User: The target is the UPF0102 protein RAS2_03090 from Planctomycetota.

Target sequence: MAFWNRKELGDAGESLACKFLKKSGYRILARNFECPVGEIDIICSTDGVIAFVEVKTRVDDSAADPENNIRRDKKRHIERTARCWLAQNGNPPGAYRFDAISIVMPEKGDPVVRHIVDAFRASGG

Starting nanobody, numbered sequentially: QVQLVESGGGLVQAGGSLRLSCAASGSIPDFFIMGWYRQAPGKQRELVAAILIGGSAKYADSVKGRFTLSRDNAKNTVYLQMNSLKPEDTAVYYCNVIEFGSYWGQGTQVTVSS

Modelled complex:
């Protein structure tokens, strides 16, 4: 049986990410935002920039995607969901970006936690 | 910065018990994971027991039922009670706290003789 329950580890990872962002001066605008086209883990803002944050929690031995590469289909998914949120919130002015927080918790070997600011660029805005 | 100091290791016969302590300097910060790892010679460091933020303790299958993780918030200390020890439990045991960085103690040797 696996050491980590994937849902529990994912939920804890999101909680860690929220606490880190708050300590870093971000204001949390939404958690686990859903719309028909998808879901975003954390939406937050700092200094007029809105960040859409994906928290990626993994256990050991999965084929490693490069830390700075979110799959193309996932990127489109996040972009569509971000547009949904912006439309629902009055299309606020200012810049936005997409961040990732990567958490790898192997049973053997050391844990790795990384924050990748501006992890990918929106195609077409 | 958090400094972690492990203690309570030593030599014990199989079937015996030891209690490891991990004291943090200052308050234990908000953590993602707090727990114990161990490393036997020639092997990778492996997770033994841990608590997730807002969760209960989890244990590796090899120690489940024998080891118990607990906290004393007043003393800012985490404990690992190790019962029914086996020679296979011989390793250096490390306390680890993960928040957005990872903090490790210096390790404490546990040796279980047959």
């Amino acid at each position: 049986m696996a050491f980590w329950n994937r849902k529990e580890l994912g939920d804890a990872g999101e909680s860690l990410a929220c606490k880190f962002l708050k300590k870093s001066g971000y204001r949390i605008l939404a958690r686990n935002f859903e719309c028909p086209v998808g879901e975003i883990d954390i939406i937050c803002s700092t200094d007029g920039v809105i960040a859409f944050v994906e928290v990626k929690t993994r256990v050991d031995d999965s084929a490693a995607d490069p830390e700075n590469n979110i799959r193309r289909d996932k990127k489109r998914h996040i972009e569509r969901t971000a547009r949904c949120w912006l439309a629902q919130n009055g299309n606020p002015p200012g810049a936005y970006r997409f961040d990732a927080i990567s958490i790898v918790m192997p049973e053997k070997g050391d844990p790795v936690v990384r924050h990748i600011v501006d992890a990918f660029r929106a195609s077409g805005g | 910065q958090v400094q972690l100091v492990e203690s309570g290791g030593g030599l014990v016969q199989a079937g015996g018990s030891l209690r490891l302590s991990c004291a943090a300097s200052g308050s234990i910060p908000d953590f993602f994971i707090m727990g114990w790892y161990r490393q036997a010679p020639g092997k990778q460091r492996e997770l033994v027991a841990a608590i997730l933020i807002g969760g209960s303790a989890k244990y590796a299958d090899s120690v489940k039922g024998r080891f118990t993780l607990s906290r004393d918030n007043a003393k800012n200390t985490v404990y690992l009670q190790m019962n029914s020890l086996k020679p296979e439990d011989t390793a250096v045991y490390y306390c680890n706290v993960i928040e957005f960085g990872s903090y490790w103690g210096q390790g404490t040797q546990v040796t279980v003789s047959s």

Expert: The structures and binding effects discussed here are a model's predictions, plausible guesses rather than measurements.

User: What happens if the nanobody's isoleucine 33 goes to methionine, leucine 52 to alanine and phenylalanine 100 to serine?

Expert: Ile33, in CDR1, rests against the target's Trp4 and Met105. Leu52, in CDR2, meets target Trp4, Glu8, Leu9 and Ala12, while Phe100, in CDR3, lies on target Phe20. The predicted effect is strongly negative, with no reliable placement of the nanobody. Shrinking two hydrophobic side chains probably costs packing, though no substitution is tested alone.

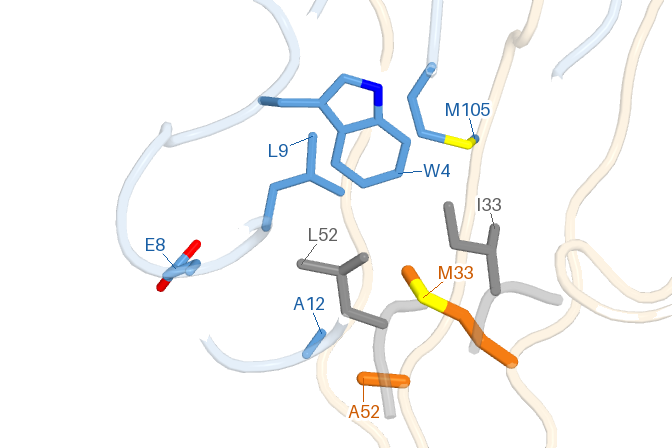
Ala52 and Met33, overlaid on the earlier pose near target Trp4, Leu9 and Met105, with old side chains gray, new ones orange and target residues blue. Each close-up shows one of several predicted models, with close polar atoms joined by dashes; the text goes by what most predictions agree on, which may be fewer bonds.

User: How about phenylalanine 32 to isoleucine with isoleucine 33 to lysine?

Expert: Phe32, in CDR1, covers the target's Ala12, Gly13 and Leu16, and Ile33 contacts its Trp4 and Met105. This design comes out far behind the start in the prediction, and its binding mode is uncertain. A charge in that nonpolar patch may be costly.

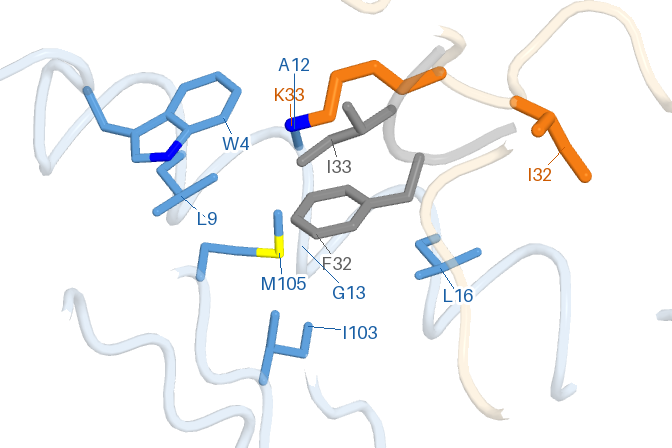
Ile32 and Lys33, overlaid on the earlier pose near target Trp4, Leu16 and Met105.

User: And aspartate 30 to lysine, leucine 52 to tyrosine, isoleucine 53 to leucine and tyrosine 59 to methionine?

Expert: Asp30, in CDR1, forms a salt bridge with target Lys19, and Leu52 sits against target Trp4 and the nearby helix. In CDR2, Ile53 and Tyr59 only graze target Lys19 and Phe3, respectively. The prediction puts this far behind, without a dependable pose. Lys30 could repel target Lys19, and tyrosine may crowd position 52.

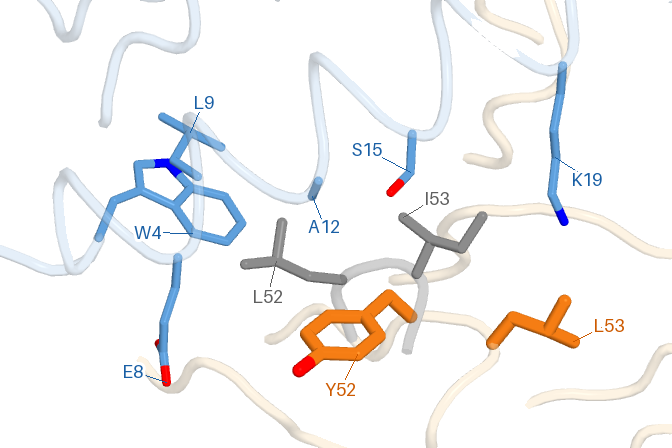
Tyr52 and Leu53, overlaid on the earlier pose near target Trp4, Glu8 and Lys19.

User: What about phenylalanine 32 to aspartate, glutamate 99 to arginine and phenylalanine 100 to lysine?

Expert: The phenylalanines lie along a target helix, Phe32 around Leu16 and Phe100 at Phe20, while CDR3's Glu99 brushes target Leu16. The predicted effect is again strongly negative, and the arrangement is unresolved. Two hydrophobic groups become charged, and the new positive charges probably suit the target's Lys19 and Lys23 poorly.

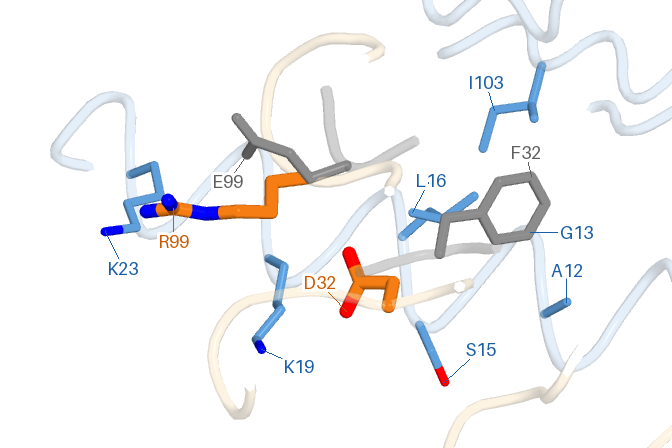
Asp32 and Arg99 with target Leu16, Lys19 and Lys23.

User: What does isoleucine 33 to lysine do alone?

Expert: It replaces the side chain lying against target Trp4 and Met105. The design falls far behind in the prediction, with no trustworthy pose. In this setting, lysine apparently cannot make up for isoleucine's hydrophobic packing.

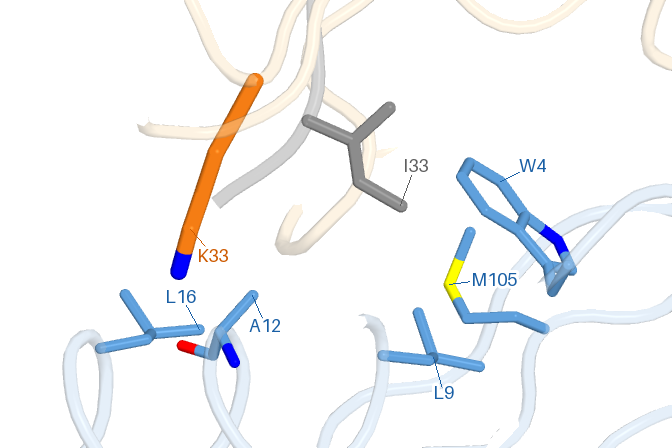
Lys33, overlaid on the earlier pose near target Trp4 and Met105.

User: Suppose aspartate 30 goes to asparagine, glutamate 99 to aspartate and phenylalanine 100 to tryptophan.

Expert: Asp30 pairs with target Lys19, Glu99 skims target Leu16, and Phe100 contacts target Phe20. The predicted effect is positive, making this the best design so far. Asn30 hardly reaches target Lys19, but Asp99 takes over the salt bridge, and Trp100 lies against target Lys19 and Lys23. The relocated charge pair or the broader ring could explain the gain.

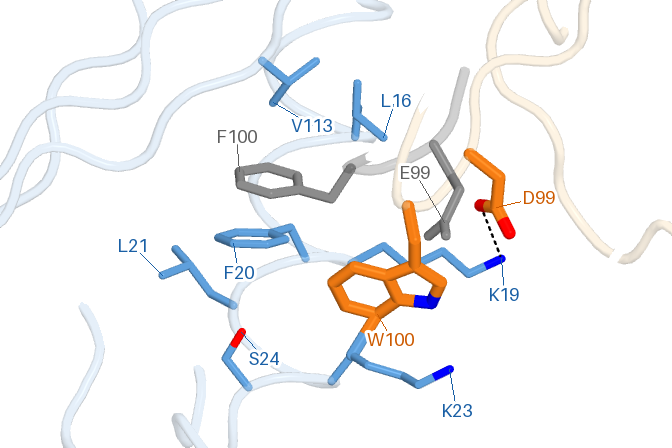
Trp100 and Asp99 with target Lys19, Phe20 and Lys23.

User: On that design, what about isoleucine 33 to lysine and glycine 101 to lysine?

Expert: Ile33 still touches target Trp4 and Met105, while Gly101, in CDR3, has no consistent partner. The pair comes out behind in the prediction, and the pose is uncertain. Lost packing at 33 is a plausible cause, given that substitution's result alone.

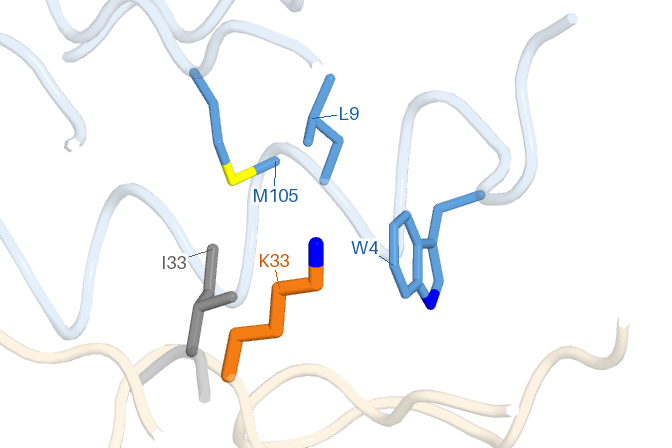
Lys33 with target Trp4, Leu9 and Met105.

User: And isoleucine 33 to tyrosine, asparagine 96 to leucine and tryptophan 100 to glutamate?

Expert: Ile33 meets target Trp4 and Met105, Asn96 in CDR3 grazes target Pro111, and Trp100 leans on target Lys19 and Lys23. The predicted effect is strongly negative, leaving no credible placement. Glutamate might complement those lysines, but it sacrifices a broad packing surface, and tyrosine may be too bulky at 33.

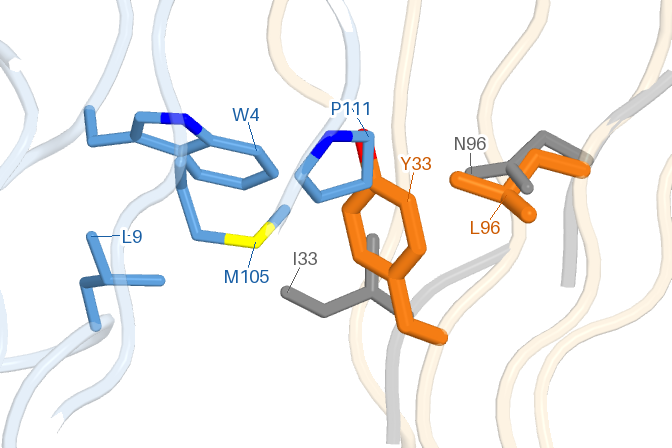
Tyr33 and Leu96, overlaid on the earlier pose near target Trp4, Met105 and Pro111.

User: What about just lysine 58 to isoleucine?

Expert: Lys58, in CDR2, runs along target Phe3 and Trp4 and forms a salt bridge with target Glu8. The design comes out far behind in the prediction, with no settled pose. Lysine probably does two jobs here, packing with its carbon chain and pairing with its charged tip, and isoleucine cannot do the second.

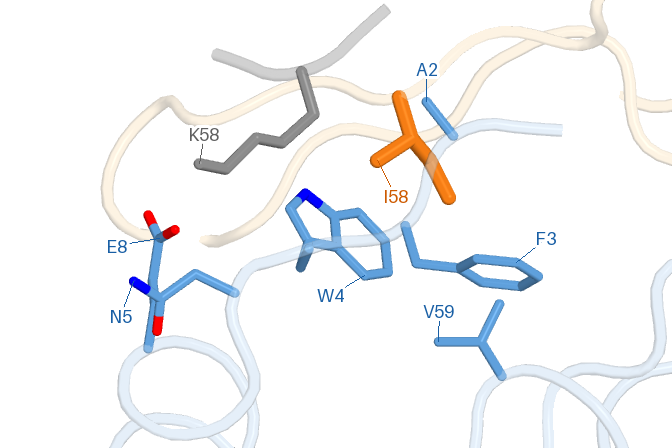
Ile58 with target Phe3, Trp4 and Glu8.

User: What if asparagine 30 returns to aspartate, along with glycine 101 to lysine?

Expert: Asn30 makes only glancing contact with target Lys19, and Gly101 has no regular partner. This comes out ahead in the prediction and becomes the best design so far. Asp30 regains its salt bridge to target Lys19, while Lys101 finds no lasting contact. The restored charge pair is the more visible explanation, though the two substitutions are not separated.

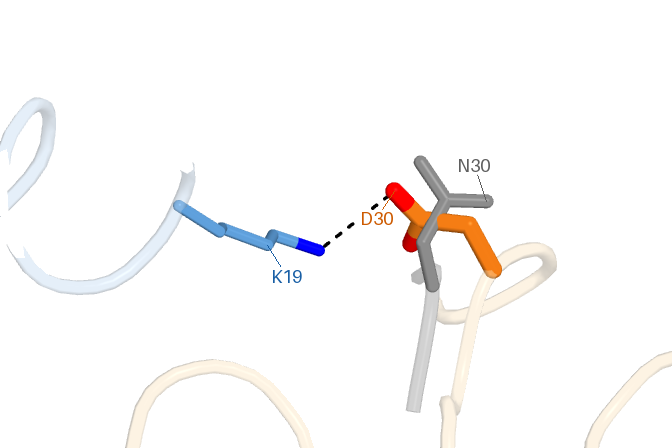
Asp30 with target Lys19.

User: How about aspartate 30 to glutamine, phenylalanine 32 to leucine, lysine 58 to leucine and serine 102 to tyrosine?

Expert: Asp30 pairs with target Lys19, Phe32 rests on target Leu16, and Lys58 engages target Phe3, Trp4 and Glu8. Ser102, in CDR3, brushes target Pro111. The predicted effect is strongly negative, and the pose is unreliable. Removing two salt bridges is a likely cause, especially as losing Lys58 is costly by itself.

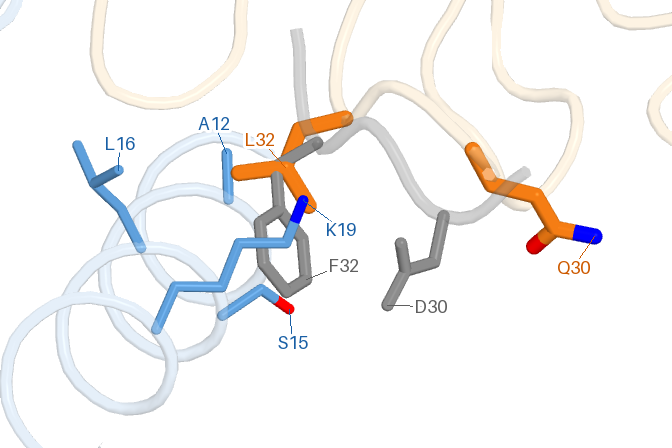
Leu32 and Gln30 with target Leu16 and Lys19.

User: And phenylalanine 32 to isoleucine alone?

Expert: Phe32 currently packs against just Leu16 on the target. The predicted effect is positive, so this is now the best design so far. Ile32 contacts target Ala12, Ser15, Leu16 and Lys19, suggesting that a compact, branched side chain fits this helix face better than a flat ring.

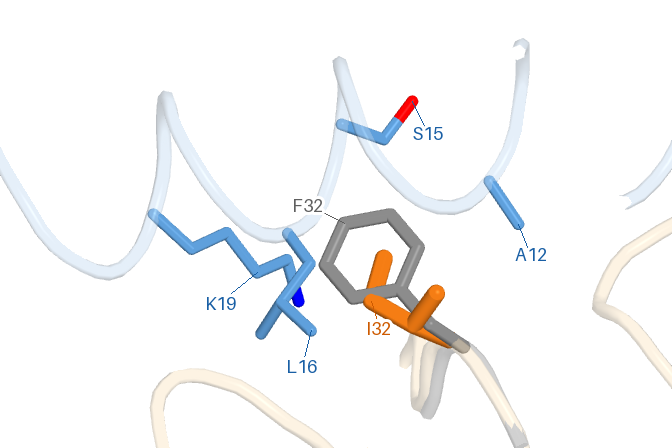
Ile32 with target Ala12, Ser15, Leu16 and Lys19.

User: With that in place, what does isoleucine 33 to lysine do?

Expert: Ile33 is still against target Trp4 and Met105. The design lands far behind in the prediction. Lys33 hydrogen bonds to the backbone of target Glu107, and the nanobody shifts. Its Leu52 and Ile53 reach target Ala12, and Ser102 bonds to target Asp110. However, framework Gln44 leaves target Lys108, and framework Arg45 loses its backbone hydrogen bond to target Gly109 and salt bridge to Asp110. The gains apparently do not cover the losses here.

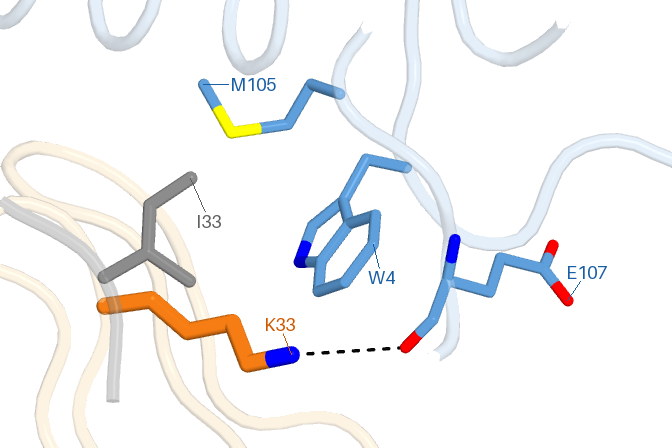
Lys33 with target Trp4, Met105 and Glu107.

User: What about leucine 52 to phenylalanine and aspartate 99 to serine?

Expert: Leu52 touches target Trp4 and Glu8, and Asp99 holds a salt bridge with target Lys19. The predicted effect is strongly negative, with the binding mode left unclear. Serine gives up the charge pair, and the ring may fit poorly at 52.

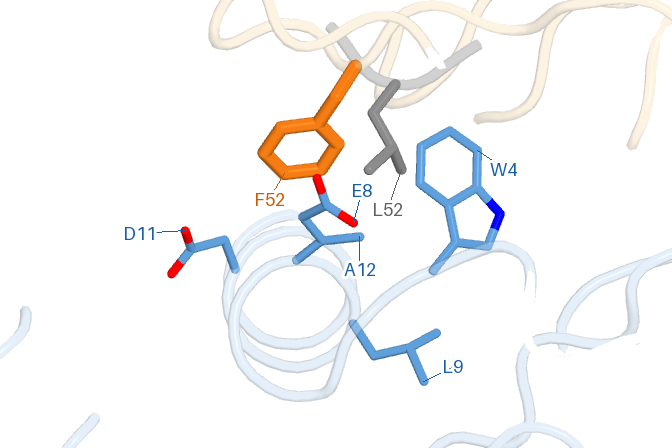
Phe52 with target Trp4, Glu8 and Ala12.

User: And aspartate 30 to asparagine, leucine 52 to arginine and isoleucine 98 to leucine?

Expert: Asp30's backbone hydrogen bonds to target Lys19, and Leu52 contacts target Trp4 and Glu8. Ile98, in CDR3, touches target Leu16, Met105 and Pro111. This comes out far behind in the prediction. Asn30 and Arg52 keep those contacts, and Arg52 adds a salt bridge to target Asp11, but Leu98 retains only Pro111. The pose shifts, giving the nanobody's Tyr37 and Lys58 new hydrogen bonds while Ile33 leaves target Met105 and Gln44 and Arg45 lose contacts. Reduced hydrophobic packing may outweigh the polar gains.

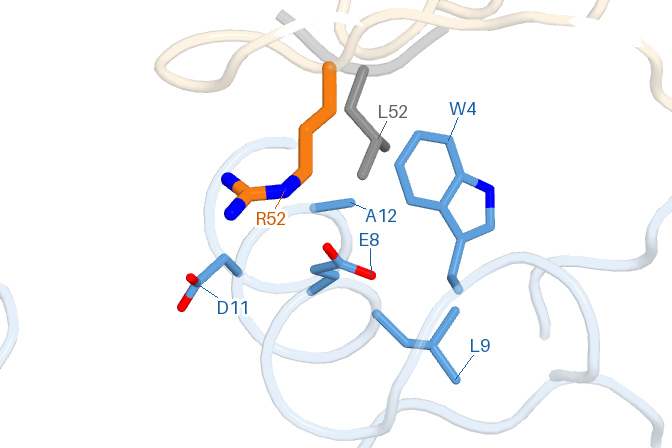
Arg52 with target Trp4, Glu8 and Asp11.

User: Consider isoleucine 33 to lysine, alanine 57 to proline, isoleucine 98 to valine and tryptophan 100 to leucine.

Expert: Ile33 meets target Trp4 and Met105, and Ala57, in CDR2, has no consistent contact. Ile98 touches target Leu16, Met105 and Pro111, while Trp100 covers target Lys19, Phe20 and Lys23. The predicted effect is positive, giving a new best design so far.

Lys33 packs against target Trp4 and bonds to the Glu107 backbone. Leu100 contacts target Leu16, Phe20 and Lys23, Val98 keeps only Pro111, and Pro57 has no steady partner. The nanobody shifts, so Gln44 and Arg45 lose their earlier contacts, but Ile32 reaches target Met105 and framework Tyr37 engages target Glu107 and Lys108. Smaller residues at 98 and 100 may let it settle around Lys33, with Met105 and Leu16 still covered, although no single substitution can be credited.

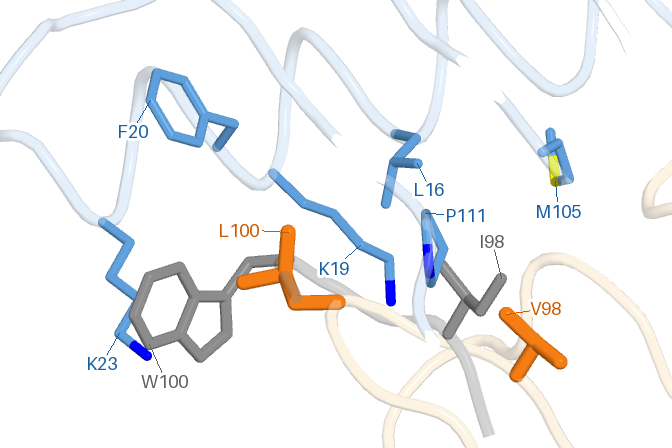
Leu100 and Val98 with target Leu16, Phe20 and Pro111.

User: From there, what about isoleucine 32 to leucine, lysine 58 to serine, aspartate 99 to glutamate and lysine 101 to glycine?

Expert: Ile32 spans the target's Ala12, Ser15, Leu16, Lys19 and Met105, and Lys58 engages its Phe3, Trp4 and Glu8. Asp99 pairs with target Lys19, and Lys101 now touches target Asp110. The design comes out far behind in the prediction, without a convincing pose. Losing Lys58 probably contributes, while the subtler substitutions cannot be judged separately.

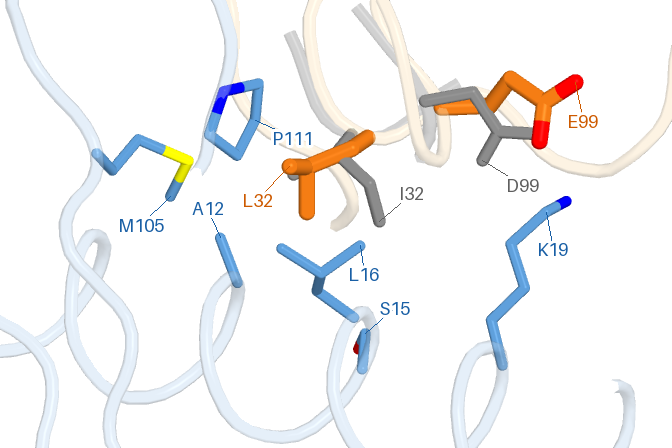
Leu32 and Glu99 with target Leu16, Lys19 and Met105.

User: Which design is best overall, and what does this target want?

Expert: The best carries Ile32, Lys33, Pro57, Val98, Asp99, Leu100 and Lys101. It comes out far ahead of the start in the prediction, with a confidently modelled interface.

Final sequence: QVQLVESGGGLVQAGGSLRLSCAASGSIPDFIKMGWYRQAPGKQRELVAAILIGGSPKYADSVKGRFTLSRDNAKNTVYLQMNSLKPEDTAVYYCNVVDLKSYWGQGTQVTVSS

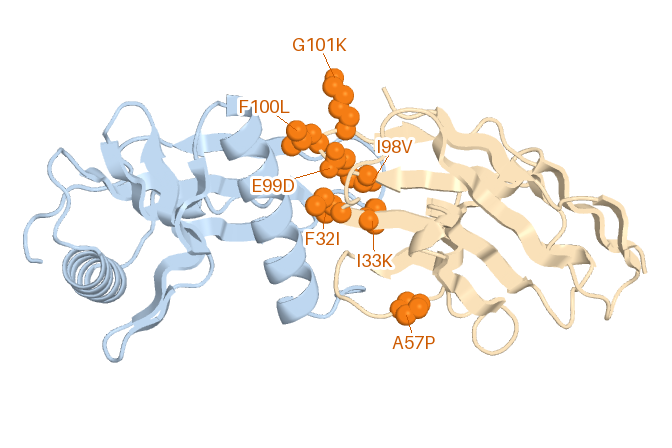
The final complex, with the target pale blue, the nanobody pale orange and side chains that differ from the start as orange spheres.

The predictions favor hydrophobic side chains along the target helix from Ala12 to Lys23, with isoleucine at nanobody position 32 and leucine at 100, and aspartates at 30 and 99 near target Lys19. Around target Phe3, Trp4 and Glu8, they favor keeping Lys58 and Leu52, though substitutions at 52 appear only in combinations. Nanobody Tyr37, Arg45, Val98, Lys101, Ser102 and Trp104 hold the target loop from Glu107 to Pro111.

Position 33 depends on its surroundings: isoleucine is preferred until lysine arrives together with Pro57, Val98 and Leu100. The predictions argue against adding Lys33 alone or removing Lys58, and, more tentatively, against polar residues at 32 or 100 and positive charges facing target Lys19.